# Fitting a nanobody to a VapC toxin

A phenylalanine sits on a loop of a bacterial VapC family toxin, part of a type II toxin-antitoxin system. The starting nanobody in this series gathered several side chains around that residue, while also reaching a tryptophan and an aspartate on the toxin's helices.

Target sequence: MRYLLDTHTLLWWIDGQPLSEEANKVLEDFGNDVLVSVVSRWEISIKESKGRLQPPSDLPELIADSGFDVLPVRWAHARRISELPPHHLDPFDRMLVAQAMEESCVILSRDPHLGAYDVDVVRA

Starting nanobody: QLQLVESGGGLVQAGGSLRLSCTASGSTAKAGWFRQGPGKEREFVAVIIGAIGRTYYVDSVKGRFTISRDNAKNTLYLQMNSLKSEDTAVYYCAAKRLRDPTEKYWGKGTRVTVSS

Predicted structure:
Amino acid sequence: MRYLLDTHTLLWWIDGQPLSEEANKVLEDFGNDVLVSVVSRWEISIKESKGRLQPPSDLPELIADSGFDVLPVRWAHARRISELPPHHLDPFDRMLVAQAMEESCVILSRDPHLGAYDVDVVRA
Amino acid sequence: QLQLVESGGGLVQAGGSLRLSCTASGSTAKAGWFRQGPGKEREFVAVIIGAIGRTYYVDSVKGRFTISRDNAKNTLYLQMNSLKSEDTAVYYCAAKRLRDPTEKYWGKGTRVTVSS
């Protein structure tokens, strides 16, 4: 099964914060592929530049050596956004939803608003 | 393509300790321990993930077992304390490679026997 971390879930995992039991079962299972989107890296950079987030200085190395695959943005992901219902999500979350639809991923997140989309969500 | 060799198993009295080692022939992104007791299916014991070393354990070993890794030596460890007869099993090392995380590799196992 393929799983896509949202930005907050990635940061909590890196910081060692507790995750849900279901999320832990996803992460401990050797049969699962766990993905991190370039969009999450972009969101972190924007928040850092505004002083709203202080990521670890070794964040790129932590992601590269995480055992998670990095998911780039593809043309199909960007196009899918125009087909999403107009819910109140920021553009980073809308791109993650579009990627999850196109790549057939389950999203790991605590954001209850993701339930409005036609994507599967595991509570992080 | 990735070879895993376990060591450190043996006979120990209940309440005792053992430390298992697993040496890998290359770098790993996700590595862990599984065990198979007599007449049972292989079950998950512990895993360590990524450079940050985030760890997960099956409930029955939490607080008693500690997984750790020395990336410079490509060696995975399982420190087993307060051993119980229920921990008697063949312990297997498992890993996924850093560059190709889709394939899971297994060692041949090391036997742990806990006498009451």
């Amino acid at each position: 099964m393929r799983y896509l971390l949202d930005t907050h879930t990635l940061l909590w995992w890196i910081d060692g914060q507790p995750l849900s039991e279901e999320a832990n079962k996803v992460l401990e299972d050797f049969g699962n592929d766990v993905l991190v989107s370039v969009v999450s890296r972009w969101e972190i950079s924007i928040k850092e530049s505004k002083g709203r987030l202080q990521p670890p200085s070794d964040l790129p190395e932590l992601i590269a050596d995480s055992g998670f695959d990095v998911l780039p943005v593809r043309w199909a992901h960007a196009r899918r956004i125009s087909e999403l219902p107009p819910h109140h999500l920021d553009p980073f979350d809308r791109m993650l939803v579009a990627q999850a639809m196109e790549e057939s991923c389950v999203i790991l997140s605590r954001d209850p608003h993701l339930g409005a989309y036609d994507v599967d969500v595991v509570r992080a | 393509q990735l070879q895993l060799v376990e060591s450190g198993g043996g006979l120990v009295q209940a309440g005792g300790s053992l430390r298992l080692s697993c040496t890998a022939s290359g770098s790993t992104a996700k590595a862990g321990w599984f065990r198979q007791g007599p007449g049972k299916e292989r079950e998950f014991v512990a895993v360590i993930i990524g450079a940050i070393g985030r760890t997960y354990y099956v409930d029955s070993v939490k607080g008693r077992f500690t997984i750790s890794r020395d990336n410079a030596k490509n060696t995975l460890y399982l420190q087993m304390n307060s051993l119980k007869s229920e921990d008697t099993a063949v312990y297997y090392c498992a890993a996924k490679r850093l560059r190709d995380p889709t394939e899971k590799y297994w060692g041949k196992g090391t036997r742990v026997t806990v006498s009451s």

All structures and outcomes here were computed by modelling and comparing complexes, and none was measured. Residues are numbered sequentially along each chain, without an antibody numbering scheme. Each round made one substitution in the incumbent, the best binder design up to that point.

## Round 1: Arg54→Ser

Arg54→Ser made the nanobody inferior to the incumbent in predicted binding. The arginine had hydrogen-bonded to the backbone of target Trp13 and Gln17 while lying against Trp13 and Gly16. With serine, the complex could not be placed reliably. Serine is probably too short to make those bonds, and Arg54 stayed.

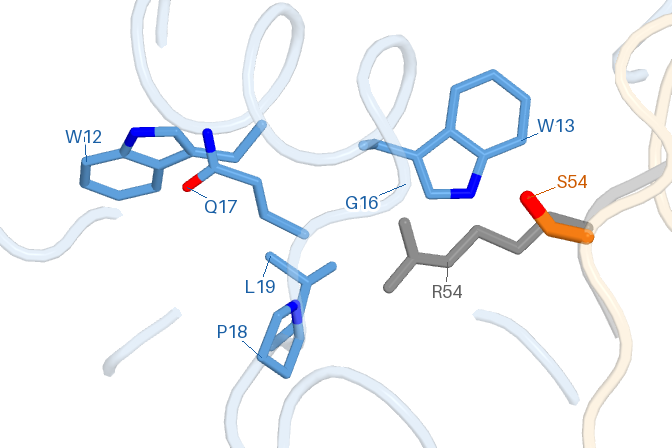
Arg54→Ser near target Trp13, Gly16 and Gln17, with the old side chain gray, the new one orange and target residues blue. Throughout, dashed lines are the polar contacts of just the one model drawn; some don't hold up in repeat predictions, and the text doesn't count them.

## Round 2: Lys30→Met

The modelled affinity of the Lys30→Met variant came out ahead, making it the incumbent. Lysine had donated hydrogen bonds to the backbone of target Leu27 and Asp29. Methionine gave those up but kept the contacts with target Glu28 and Phe30. A nonpolar chain may suit this spot because it can cover the aromatic ring without the cost of burying a charge.

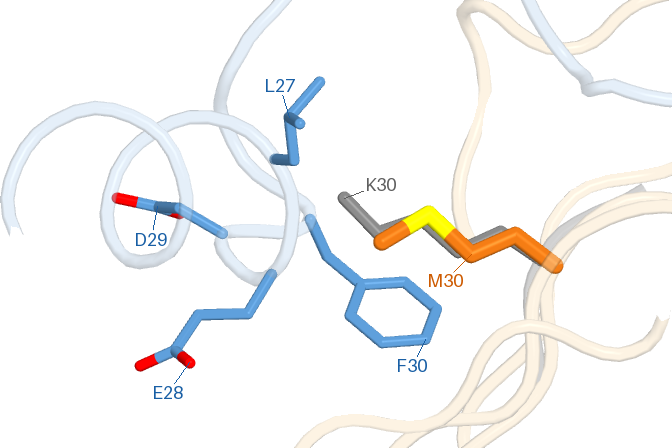
Lys30→Met beside target Leu27, Glu28, Asp29 and Phe30.

## Round 3: Tyr56→His

According to the model, Tyr56→His likely diminished binding. Tyrosine had hydrogen-bonded to target Trp13 and rested against Asn24, Leu27 and Glu28. The histidine variant yielded no trustworthy arrangement to inspect, though its smaller ring plausibly could not span the same surface. Tyr56 was kept.

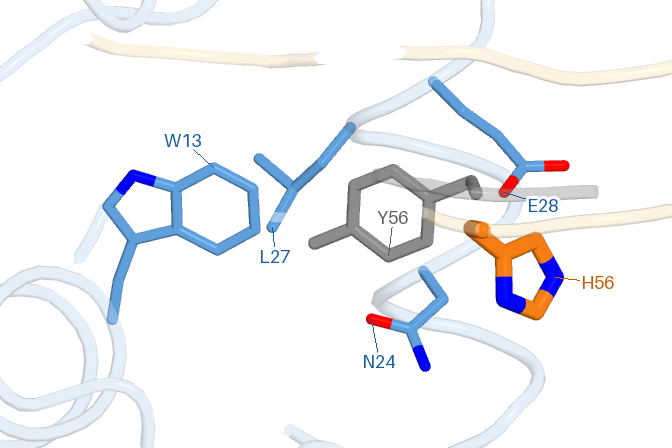
Tyr56→His among target Trp13, Asn24, Leu27 and Glu28.

## Round 4: Met30→Ala

Met30→Ala was predicted to leave the binder far inferior to the incumbent. Methionine had covered target Glu28 and Phe30, and with alanine the binding geometry became uncertain. Taken with the lysine comparison, this suggested that the position needed length as well as nonpolar character. Met30 remained.

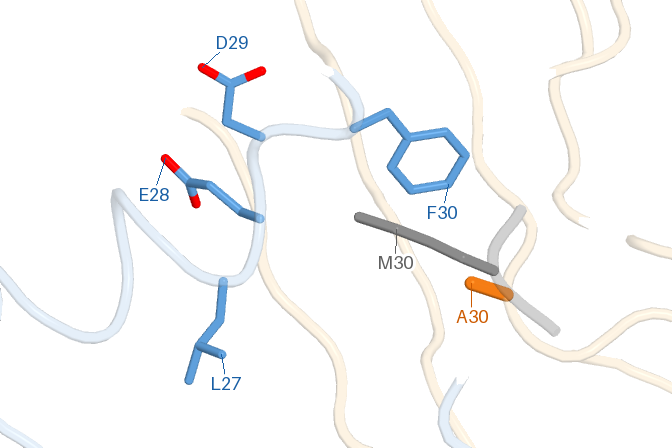
Met30→Ala next to target Glu28 and Phe30.

## Round 5: Thr102→Phe

Set against the incumbent, Thr102→Phe came out about even in computed affinity. Threonine had only grazed target Asp33 and Asp69, whereas phenylalanine settled against both and against Leu35. Other contacts shifted: binder Arg54 gained a hydrogen bond to the backbone of target Trp12, for example, while binder Ile52 left target Trp13 and Ile14. Gains and losses may have cancelled, and Thr102 stayed.

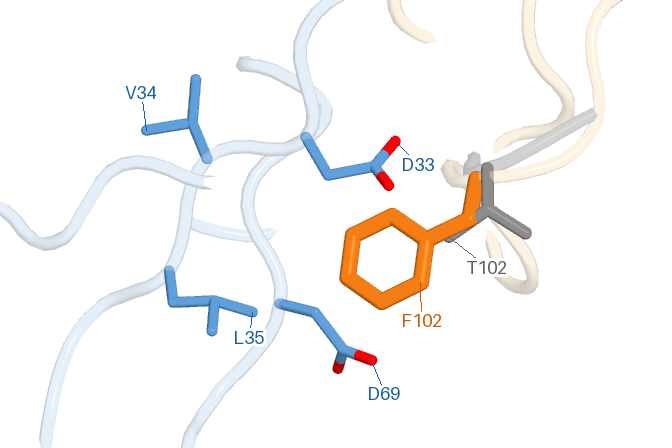
Thr102→Phe by target Asp33, Leu35 and Asp69.

## Round 6: Arg99→Tyr

The model indicated that Arg99→Tyr likely enhanced binding, and it was carried forward with Met30. Arginine had found no lasting partner, but tyrosine leaned on target Ala64, whose methyl group offers a small nonpolar seat for a ring.

Nearby, binder Ala29 met target Asp65, binder Gly50 formed a backbone hydrogen bond with that aspartate, and binder Ile49 reached target Ser66. In exchange, binder Ile52 lost touch with target Trp13 and Ile14, and binder Tyr56 lost its bond to Trp13. The benefit may have come from a closer fit along the Ala64 helix.

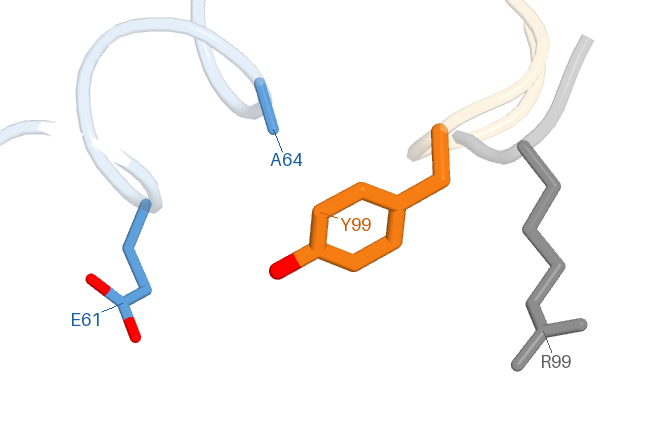
Arg99→Tyr facing target Glu61 and Ala64.

## Round 7: Leu98→His

In expected binding, Leu98→His put the nanobody on par with the incumbent. Both side chains lay against target Ala64 and Asp65, and histidine added a hydrogen bond to Asp65. That bond may merely have repaid the cost of taking polar groups out of water. Histidine was not adopted.

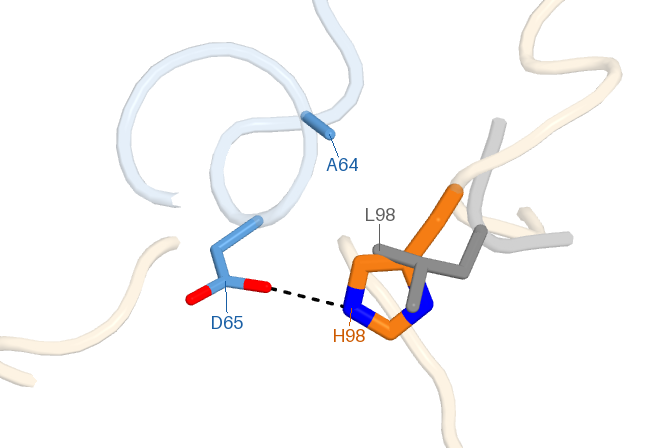
Leu98→His alongside target Ala64 and Asp65.

## Round 8: Leu98→Lys

The predicted affinity of the Leu98→Lys variant came out ahead, and it became the incumbent. Where leucine had simply touched target Ala64 and Asp65, lysine kept the Ala64 contact and formed salt bridges with Glu61 and Asp65. A long, flexible chain may follow this helix better than a branched one or a ring. The charges were also complementary, though that alone did not establish them as the cause.

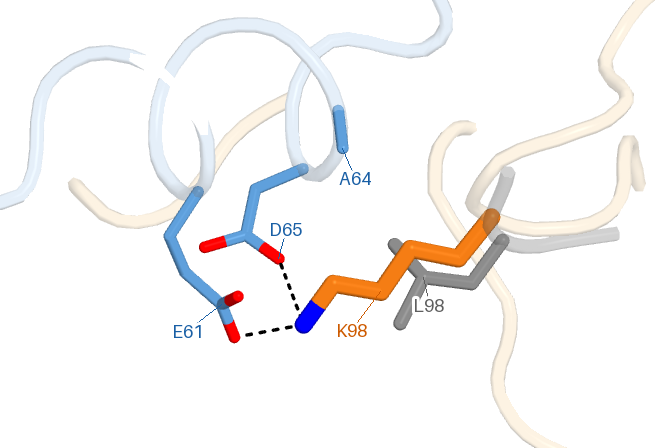
Leu98→Lys with target Glu61, Ala64 and Asp65.

## Round 9: Ala29→Val

From what the model said, Ala29→Val likely weakened binding a great deal. Valine kept alanine's contact with target Asp65 and added Gly67. However, binder Gly50 lost its backbone bond to Asp65, and binder Tyr99 came away from target Ala64. The extra bulk probably fitted poorly in a tight space, so Ala29 was retained.

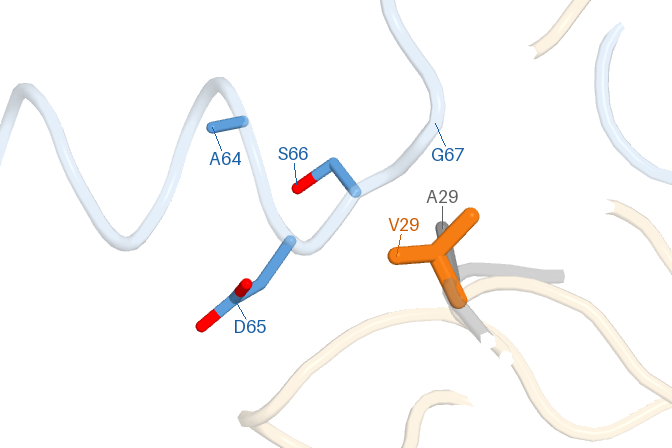
Ala29→Val near target Ala64, Asp65 and Gly67.

## Round 10: Lys104→Phe

Lys104→Phe left the binder level with the incumbent in the predictions. Either residue rested against target Phe30, and the only addition was a contact between binder Met30 and target Asp29. An aromatic partner here apparently offered little beyond lysine's hydrocarbon stem. Lys104 stayed.

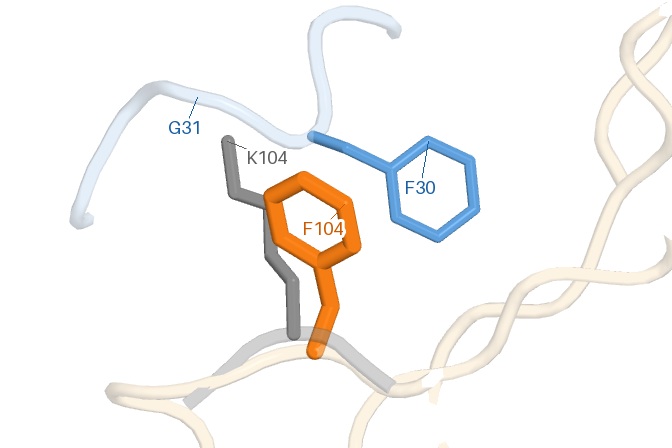
Lys104→Phe beside target Phe30 and Gly31.

## Round 11: Ala31→Ile

The computed affinity of the Ala31→Ile variant came out roughly even. Alanine only skimmed target Phe30, and the larger isoleucine did no more. This position seemed poorly placed to engage the ring, and alanine was kept.

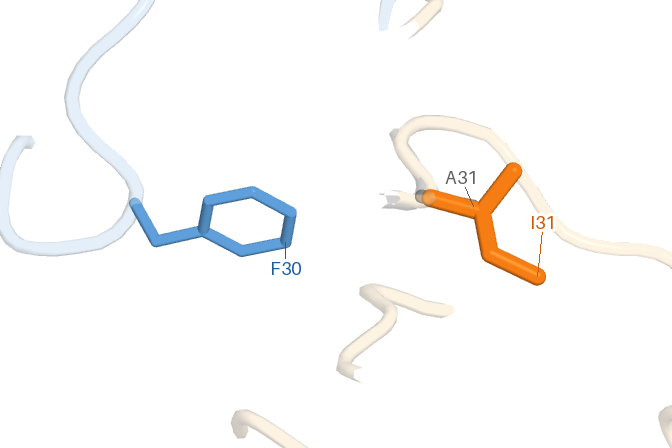
Ala31→Ile and target Phe30.

## Round 12: Val47→Tyr

By the model's estimate, Val47→Tyr sharply diminished binding. Valine had nestled against target Glu28 and Phe30, and tyrosine extended this to Leu27. Some contacts appeared elsewhere too, but binder Met30 lost target Glu28, and binder Gly50 lost its backbone bond to target Asp65. The large ring may have pushed its neighbours out of position. Val47 remained.

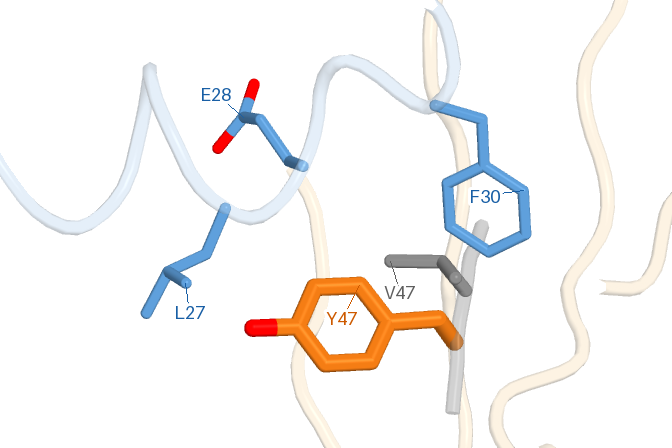
Val47→Tyr against target Leu27, Glu28 and Phe30.

## Round 13: Lys98→Met

In modelled binding, Lys98→Met made the nanobody about the equal of the incumbent. Methionine lay along target Ala64 and Asp65 without lysine's salt bridges to Glu61 and Asp65. Since losing them cost so little, the long, unbranched shape shared by these residues may have mattered more than charge. The incumbent kept Lys98.

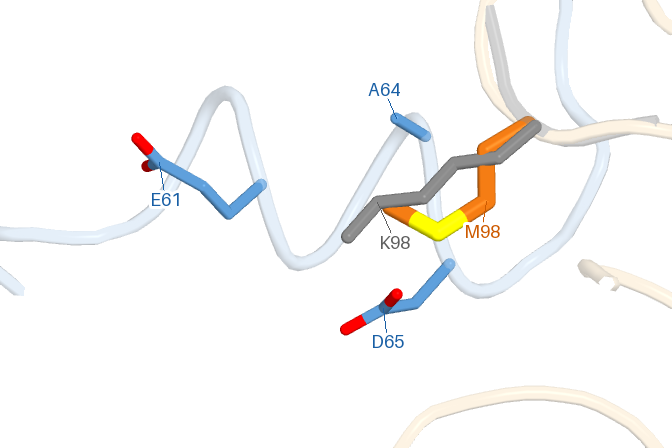
Lys98→Met opposite target Glu61, Ala64 and Asp65.

## Round 14: Gly50→Thr

The Gly50→Thr variant fell behind the incumbent in predicted affinity. Threonine preserved the backbone hydrogen bond with target Asp65 and also pressed against that residue, while binder Ala51 gained contacts with target Asp65 and Ser66. Binder Arg54, however, lost its bond to the backbone of target Trp12. Glycine may have allowed a loop shape that served both patches, and it was retained.

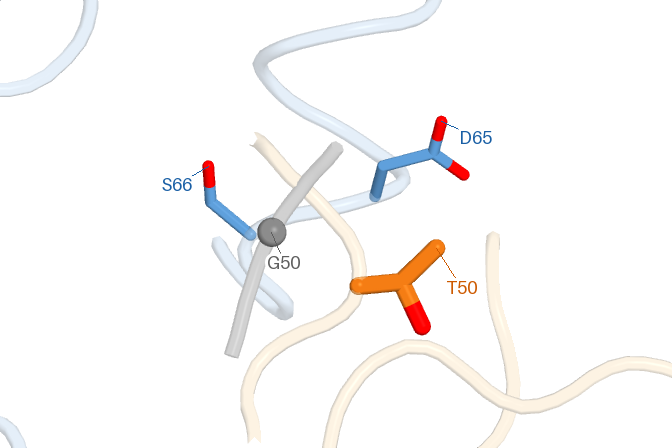
Gly50→Thr by target Asp65 and Ser66.

## Round 15: Ala29→Asn

The model suggested that Ala29→Asn greatly reduced binding. Like valine, asparagine touched target Gly67 in addition to alanine's partner, Asp65. The contacts alone did not explain so large a drop. With both a polar and a nonpolar replacement faring badly, size was the likeliest problem, and Ala29 stayed.

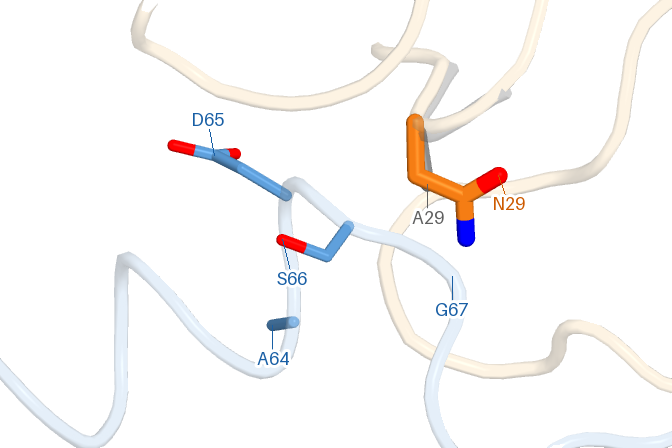
Ala29→Asn next to target Asp65, Ser66 and Gly67.

## Round 16: Pro101→Arg

Pro101→Arg was expected to make the binder inferior to the incumbent. Arginine maintained proline's contacts with target Gly67 and Asp69 and added a salt bridge to Asp69, so the contacts gave no clear reason for the decline. Proline restricts the backbone and may have held this loop in a useful shape. It was kept.

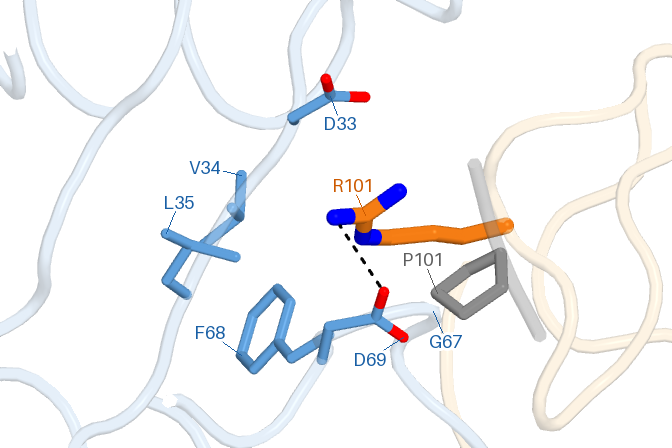
Pro101→Arg near target Gly67, Phe68 and Asp69.

## Round 17: Arg54→Glu

The computed affinity of the Arg54→Glu variant came out far behind. In the incumbent, arginine hydrogen-bonded to the backbone of target Trp12, Trp13 and Gln17 and lay against Trp13 and Gly16. Glutamate retained only the packing against Trp13. Its carboxylate cannot donate hydrogen bonds to backbone carbonyls and probably repelled them. Arg54 stayed in place.

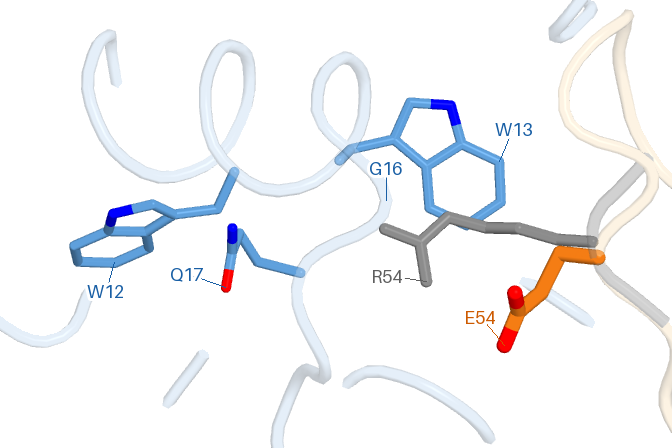
Arg54→Glu among target Trp12, Trp13, Gly16 and Gln17.

## Round 18: Tyr56→His

Tried on the updated incumbent, Tyr56→His again lowered predicted binding. Tyrosine now hydrogen-bonded to target Asn24 and rested against Asn24 and Glu28, whereas histidine reached only Glu28. Binder Arg54 also lost its bond to the backbone of target Trp12, and new contacts from binder Met30 and Ile49 apparently did not compensate. Shorter reach remained a plausible explanation, and Tyr56 was retained.

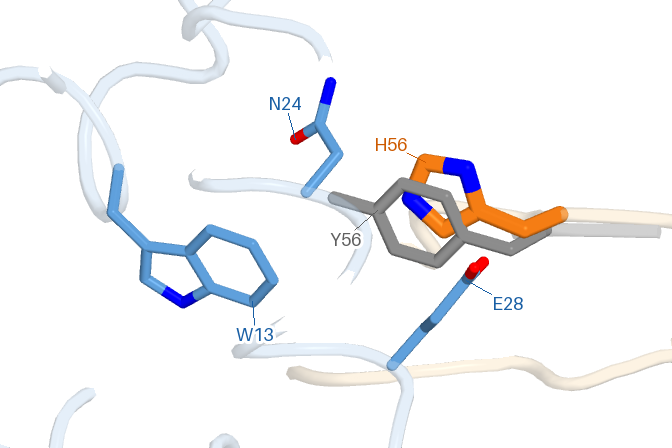
Tyr56→His beside target Trp13, Asn24 and Glu28.

## The final design: Lys30→Met/Leu98→Lys/Arg99→Tyr

The best design overall combined Lys30→Met/Leu98→Lys/Arg99→Tyr. It was predicted to bind far better than the start, and its interface was modelled with confidence.

Final sequence: QLQLVESGGGLVQAGGSLRLSCTASGSTAMAGWFRQGPGKEREFVAVIIGAIGRTYYVDSVKGRFTISRDNAKNTLYLQMNSLKSEDTAVYYCAAKRKYDPTEKYWGKGTRVTVSS

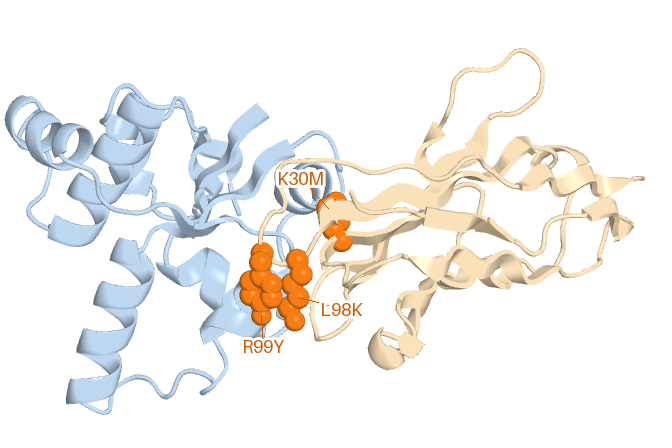
The whole final complex, with the target pale blue, the binder pale orange and the side chains of Met30, Lys98 and Tyr99 as orange spheres.

## What this target wants from a binder

Around target Phe30, the predictions favored nonpolar side chains of a particular size: a long methionine at binder position 30 and a compact valine at 47. Binder Phe34, Ala94, Lys96 and Lys104 completed that surround. Near target Trp13 and Asn24, they favored hydrogen bonding with reach, supplied by binder Arg54 to the backbone and by binder Tyr56 to Asn24.

Along the target stretch from Glu61 to Asp69, the preferred binder had tyrosine at 99 and a long, unbranched lysine or methionine at 98. It kept a small alanine at 29, glycine at 50 and proline at 101.

The predictions argued against adding bulk at binder positions 29, 47 and 50, shortening the side chains at 30, 54 and 56, or placing an acid at 54. Extra contacts, even salt bridges, were no guarantee of improvement, and the favored side chains seemed to be those that fitted the space available.